# Editing a nanobody against a Fictibacillus cytosolic protein

The surface this nanobody covers is a largely helical face of a cytosolic protein from Fictibacillus, whose sequence here may represent a single domain. It is mostly polar, with glutamines and charged side chains interspersed with a few alanines and leucines. Every structure and binding effect described here is a computed prediction, not a measurement.

Target sequence: MDDQHLYTQALESVENARKAIEDAQGSNNPSEFQQAKQLLEQAHERVQQMRQTDGLSETQAQKLFHAHEHLRHLQETTNAIEATRYE

Starting nanobody: EVQLLESGGGLVQPGGSLRLSCAASGFTFRFYYMSWVRQAPGKGPEWVSGIWGSHGTTYYADSVKGRFTISRDNSKNTLYLQMNSLRAEDTAVYYCARLPGFFNVREFDYRGQGTLVTVSS

Predicted structure:
């Protein structure tokens, strides 16, 4: 029950971070961008923690793997935005 | 600076209702998972409910499911808790909290001063 709840929240934190980055990019606000980066870092931590959890179904493990790949792409995009717009 | 200001507490009879509000400032409210945490006299803090900013998904402690409803208005930077069918065990100081992580009340990022809810016959 708690592990299923944490699994769901880990996936939702990725979507939350993605939307925060998109919103911060549109606003061109450095403070919002830094906050969005922090949310992305937290999503990485949550997903990695859940991927190391025993008892995940094959479907859950596959969704976490795809979430991890999505986070990697978001991180690369975020780094590129920071290098060209805010640094 | 981050500020959270709770209001709406009071004295109510068992079975009654209250609506709590939390005014937020000093951060980009719509980005953050927000929660209600309560602390009864002589007890540690207890997470009550939480809500994501970007997609609005909600969570509830088993003790309040079906009786409490969390909501938020991102245009007003305000978090709400509608409490129905109140019981004596709901008596506590209720805090609005910005949590950086999951349902770990020990890892508060920020919390307000609280609003007292007293449920007594």
């Amino acid at each position: 029950m708690d592990d299923q709840h944490l699994y769901t929240q880990a996936l939702e934190s990725v979507e939350n971070a993605r939307k925060a980055i998109e919103d911060a990019q549109g606003s061109n606000n450095p403070s919002e961008f830094q906050q969005a980066k922090q949310l992305l870092e937290q999503a990485h931590e949550r997903v990695q923690q859940m991927r190391q959890t025993d008892g995940l179904s094959e479907t859950q493990a596959q969704k976490l793997f795809h979430a991890h790949e999505h986070l990697r792409h978001l991180q690369e995009t975020t780094n590129a935005i920071e290098a060209t717009r805010y640094e | 600076e981050v500020q959270l200001l709770e209001s709406g507490g009071g004295l109510v009879q068992p079975g009654g209702s209250l609506r709590l509000s939390c005014a937020a400032s000093g951060f980009t409210f719509r980005f953050y998972y927000m929660s209600w945490v309560r602390q009864a006299p002589g007890k540690g803090p207890e997470w009550v409910s939480g809500i994501w900013g970007s997609h609005g998904t909600t969570y509830y402690a088993d003790s309040v499911k079906g009786r409490f409803t969390i909501s938020r208005d991102n245009s007003k930077n305000t978090l709400y808790l509608q409490m129905n069918s109140l019981r004596a065990e709901d008596t506590a100081v209720y805090y609005c909290a910005r949590l950086p992580g999951f349902f770990n009340v020990r890892e508060f990022d920020y919390r307000g001063q609280g609003t007292l809810v007293t449920v007594s016959s």

Residues are numbered sequentially along each chain, not by an antibody scheme. Each trial is made from, and compared with, the best design so far, called the template.

## Trial 1: F31Y

F31Y, in CDR1, has a strongly negative predicted effect. In the template, F31 lies among the target's A20, D23, E32, Q35 and L39 and makes a backbone hydrogen bond with its N16. With tyrosine, the nanobody cannot be placed reliably on the target. The added hydroxyl probably finds too little room, or no suitable partner, in this partly nonpolar site.

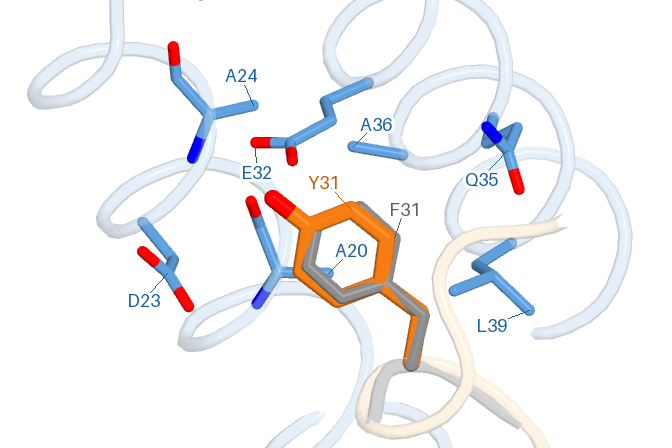
F31Y is laid onto the template's pose, with the old side chain gray, the new one orange and target residues, including A20, D23, E32 and L39, blue. Only one of the repeated predictions is pictured each time, with dashes for its possible hydrogen bonds; the text follows the consensus of the predictions, so the two can differ.

## Trial 2: F102G

The predicted effect of F102G, in CDR3, is positive. The phenylalanine rests against the target's L6, Q9, A10 and R46, whereas glycine makes no consistent contact in this variant. Lost contacts do not explain a gain, though a smaller, more flexible residue may let the loop settle more comfortably. G102 enters the template.

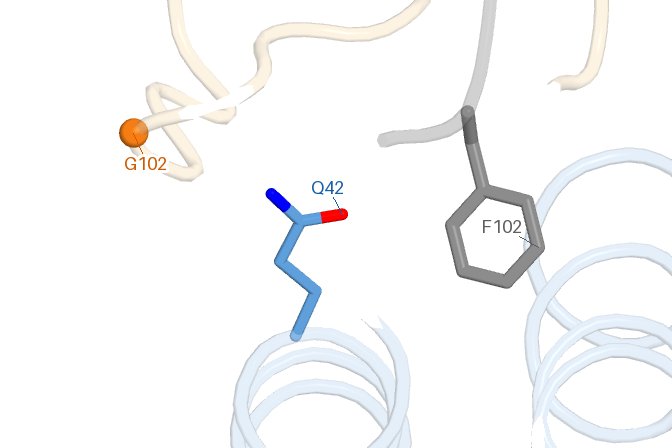
F102G is shown near target Q42, with the old binder laid onto the new pose.

## Trial 3: Y32F and H55S

Together, Y32F in CDR1 and H55S in CDR2 have a positive predicted effect. Y32 hydrogen-bonds to target Q35 and touches L39; F32 gives up that bond and lies against both residues. In CDR2, histidine's contact with target E15 gives way to a serine hydrogen bond with target E12.

A plain ring suits a leucine neighbour, and a hydroxyl suits a carboxylate, but neither edit can be credited alone. Both are carried forward.

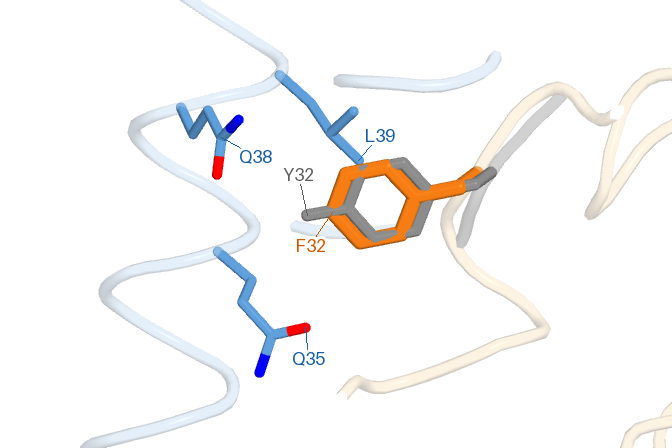
Y32F is shown with target Q35, Q38 and L39.

## Trial 4: Y59L

Y59L, in CDR2, leaves the prediction essentially unchanged. Tyrosine spans the target's H5, T8 and Q9, while leucine reaches only H5, and the binder's F103 also loses contact with Q9. These contacts appear dispensable in this template, at least when a sizeable hydrophobic residue remains. Y59 stays.

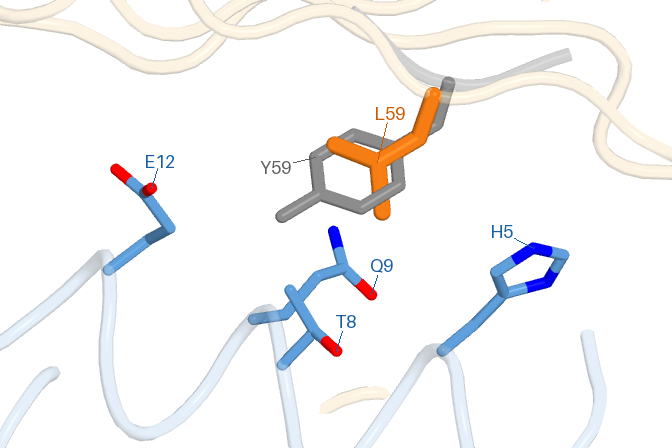
Y59L is shown beside target H5, T8, Q9 and E12.

## Trial 5: T28R

For T28R, in CDR1, the predicted effect is strongly negative. T28 sits against target E32 and hydrogen-bonds with target Q35 through both backbone and side chain. Although arginine could in principle pair with E32, the variant yields no dependable model of the complex. A long side chain may be unable to reproduce threonine's close fit, and the edit is dropped.

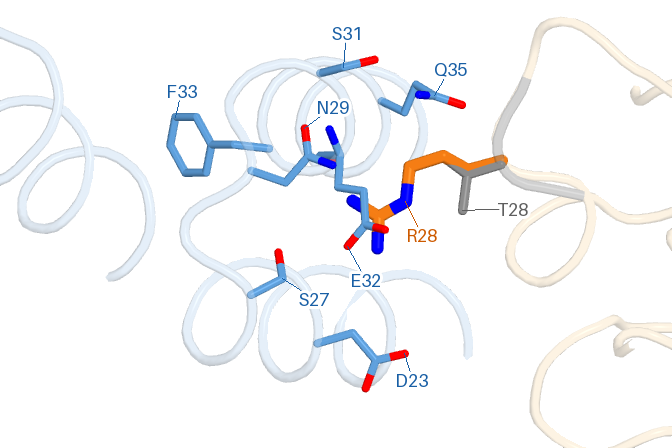
T28R is laid onto the template's pose near target residues including D23, E32 and Q35.

## Trial 6: W52P and Y59N

The CDR2 pair W52P and Y59N has a large negative predicted effect. In the template, W52 covers the target's Q9, E12, S13 and N16, and Y59 continues along the same helix over H5, T8 and Q9. The variant's position on the target is uncertain. Losing both rings removes much contact surface, and proline may also distort the loop, but the trial cannot apportion the damage. Neither edit is kept.

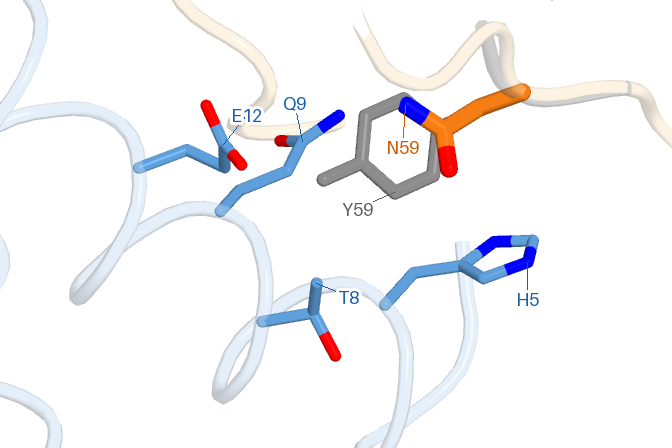
Y59N is laid onto the template's pose beside target H5, T8, Q9 and E12.

## Trial 7: R30S

R30S, in CDR1, is strongly negative in its predicted effect. R30 forms salt bridges with the target's D23 and E32, and with serine there is no trustworthy arrangement of the complex. Serine is short and neutral, so it presumably can neither span these acidic residues nor offset their charge. The template retains R30.

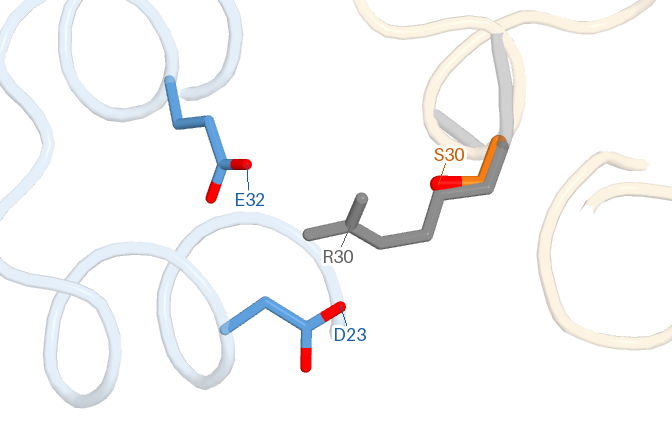
R30S is laid onto the template's pose with target D23 and E32.

## Trial 8: T28L

A large negative predicted effect follows from T28L, in CDR1. Leucine lacks the hydroxyl that bonds to target Q35, and the complex becomes too uncertain to show whether contact with target E32 survives. Since a charged and a hydrophobic replacement both fare badly, the position seems to need threonine's small size, its hydroxyl or both. T28 stays.

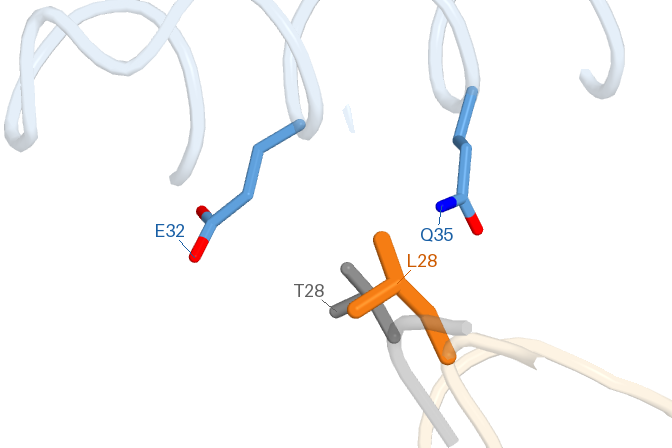
T28L is shown with target E32 and Q35.

## Trial 9: F32H and P100Q

Combining F32H in CDR1 with P100Q in CDR3 gives a negative predicted effect. Histidine only grazes the target's Q35 and L39, against which phenylalanine sits closely. Q100 preserves proline's backbone hydrogen bond with target Q42.

The visible loss is at position 32, where a smaller, more polar ring may suit leucine less well. Removing proline could also loosen CDR3, so the cause remains unresolved. Both edits are set aside.

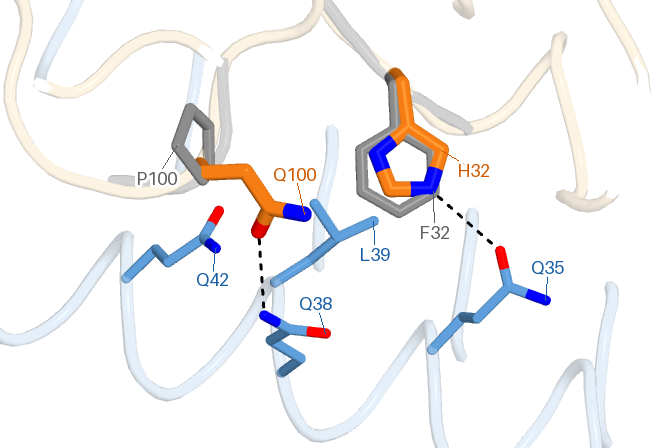
F32H and P100Q are shown with target Q35, Q38, L39 and Q42.

## Trial 10: S55T

The predicted effect of S55T, in CDR2, is neutral. Threonine keeps serine's hydrogen bond to target E12 and adds close contact with the target's E12, E15 and N16. Meanwhile the binder's S54 trades its hydrogen bond to N16 for simple contact, and its Y59 leaves target H5 and T8. The gains and losses plausibly cancel, and S55 remains.

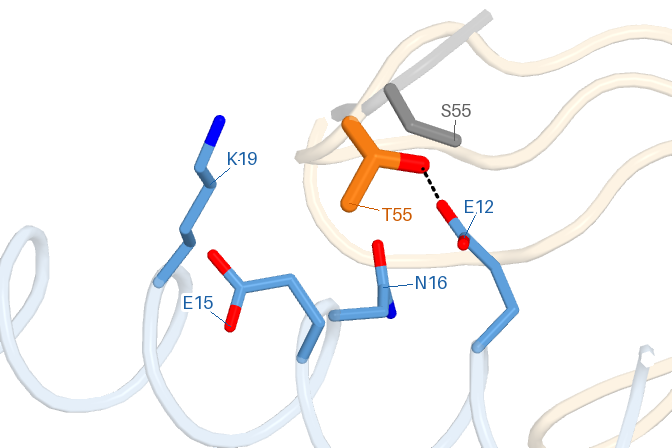
S55T is shown with target E12, E15, N16 and K19.

## Trial 11: T57N

T57N, in CDR2, produces a positive predicted effect. Threonine and asparagine both touch target E12 and hydrogen-bond to it, so the difference appears among their neighbours. The binder's W52 gains a hydrogen bond to target Q9, and its Y59 gains one to E12. Asparagine may let the loop align its donors better with this polar helix. N57 joins the template.

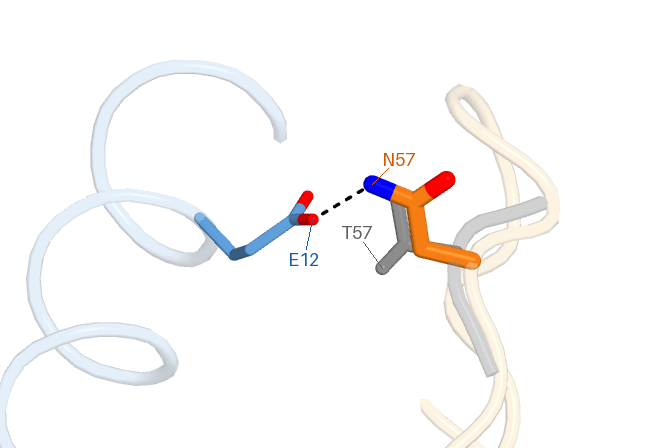
T57N is shown beside target E12.

## Trial 12: Y59K

With Y59K, in CDR2, the predicted effect is strongly negative. Tyrosine lies along the target's H5, T8 and Q9 and bonds to E12, whereas lysine merely brushes T8 and E12. The binder's S55 loses its bond to E12, its N57 sits less closely there, and its F103 shifts from target L6 to H5.

W52 gains a bond to E12, but lysine forms no salt bridge with it. Given that leucine is tolerated in an earlier template, an uncharged, bulky side chain seems more useful here than a complementary charge. Y59 is retained.

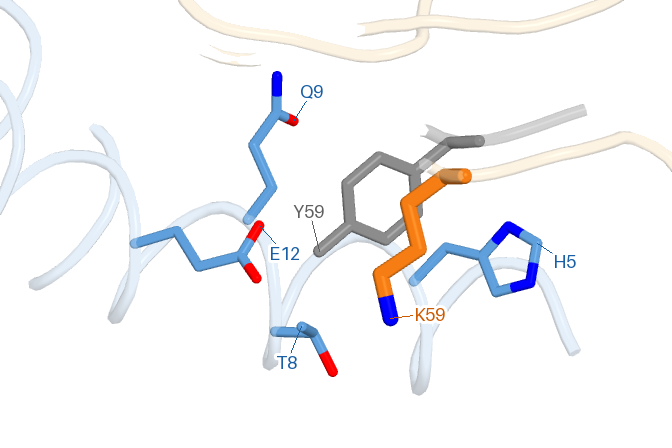
Y59K is shown with target H5, T8, Q9 and E12.

## Trial 13: W52D

W52D, in CDR2, carries a large negative predicted effect. Tryptophan hydrogen-bonds to target Q9 and covers the helix there and at E12, S13 and N16. Aspartate touches only E12, bringing like charges together. The binder also loses F31's backbone bond to N16, N57's close fit against E12 and Y59's contact with Q9, while its framework W47 reaches target H5. Repulsion and lost surface probably both contribute, and the edit is dropped.

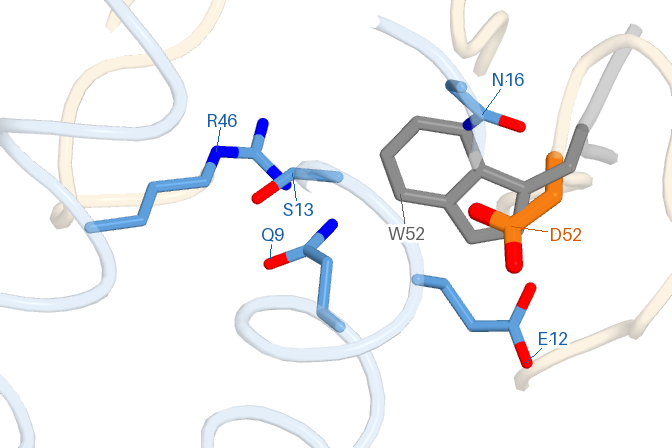
W52D is shown with target Q9, E12, S13, N16 and R46.

## Trial 14: L99G

For L99G, in CDR3, the predicted effect is positive. Leucine only skims target R46, and glycine has no lasting contact of its own. Elsewhere the binder's F32 reaches target Q38, its Y33 and P100 exchange hydrogen bonds for close contact with target Q9 and Q42 respectively, and its F103 leaves Q9.

These mixed changes do not clearly explain the gain. Removing a little-used side chain may give the loops room to adjust. G99 is carried forward.

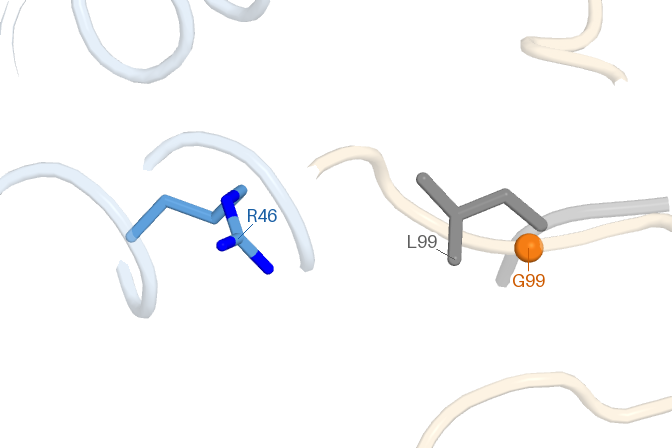
L99G is shown near target R46.

## Trial 15: W52L

The predicted effect of W52L, in CDR2, is strongly negative. Leucine still meets the target's Q9 and E12 but loses tryptophan's hydrogen bond to Q9 and its reach to S13 and N16. In CDR1, T28, R30 and F31 all lose their interactions with target E32, although F31 picks up target K19.

Because leucine is neutral, repulsion cannot be the whole story at position 52. The broad indole ring likely helps seat both loops, and W52 stays.

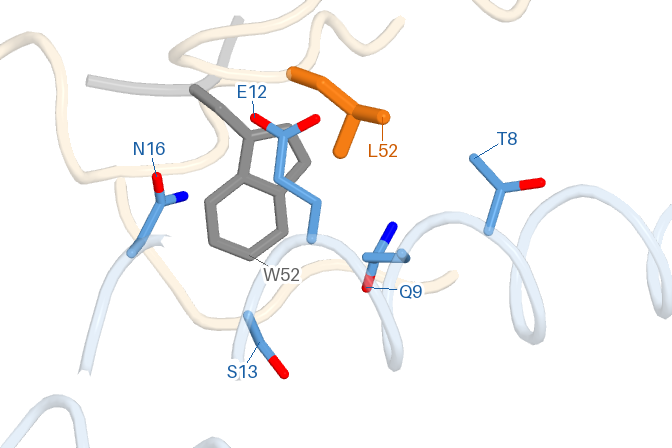
W52L is shown with target T8, Q9, E12, S13 and N16.

## Trial 16: N57R

N57R, in CDR2, has no appreciable predicted effect. Asparagine sits against target E12 and hydrogen-bonds to it, while arginine makes only glancing contact despite its opposite charge. New hydrogen bonds from the binder's Y33 to target Q9 and from its Y59 to target T8 may compensate. The template keeps N57.

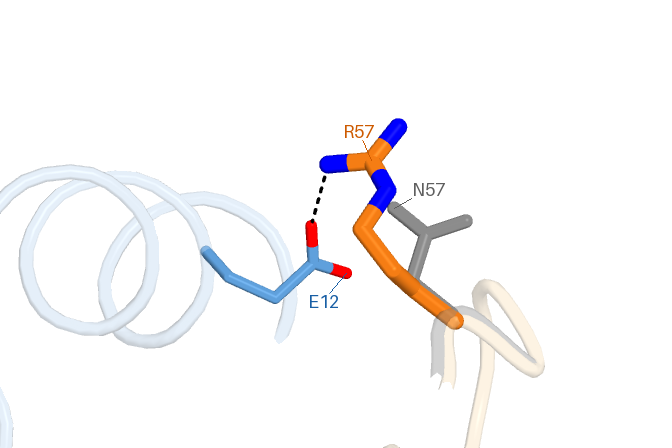
N57R is shown beside target E12.

## The design with Y32F, H55S, T57N, L99G and F102G

The best design overall is the template from trial 14. Relative to the start, its edits together have a large positive predicted effect, and its interface is modelled with confidence.

Final nanobody: EVQLLESGGGLVQPGGSLRLSCAASGFTFRFFYMSWVRQAPGKGPEWVSGIWGSSGNTYYADSVKGRFTISRDNSKNTLYLQMNSLRAEDTAVYYCARGPGGFNVREFDYRGQGTLVTVSS

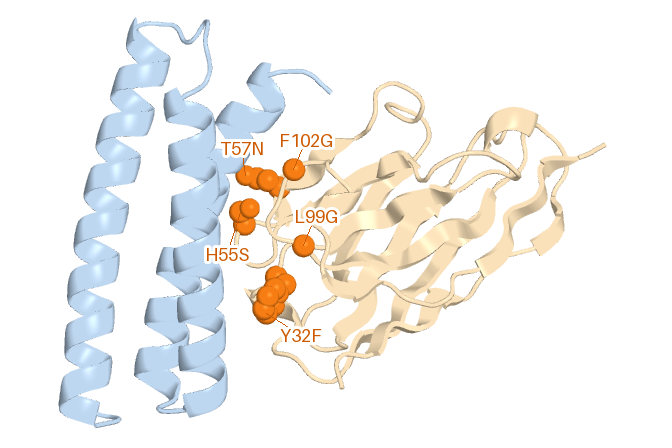
The final complex is shown with the target pale blue, the binder pale orange and the side chains that differ from the start as orange spheres.

## What this target wants from a binder

In CDR1, the predictions favor a small hydroxyl-bearing threonine at 28 for target Q35 and a long, positive arginine at 30 for target D23 and E32. They favor phenylalanine at 31, against target A20 and L39, where even an added hydroxyl is costly. Phenylalanine also appears to suit position 32, though that evidence comes only from paired edits.

In CDR2, they favor tryptophan at 52, lying along the target helix from Q9 to N16. Small polar residues at 55 and 57 offer hydrogen bonds to target E12, with some latitude: threonine matches serine at 55, and even arginine matches asparagine at 57. Position 59 does best with a bulky, uncharged side chain.

In CDR3, they favor glycine over the bulkier starting residues at 99 and 102. In the final model, the binder's G101 and G102 make backbone hydrogen bonds with target R46 and Q9 respectively, and its E107 forms a salt bridge with R46.

The changes to avoid, by these predictions, are enlarging binder positions 28 or 31, removing the arginine at 30, shrinking 52 or making it acidic, and placing lysine at 59. A nearby glutamate on the target is not reason enough to add a positive charge, since none of those tried improves predicted binding.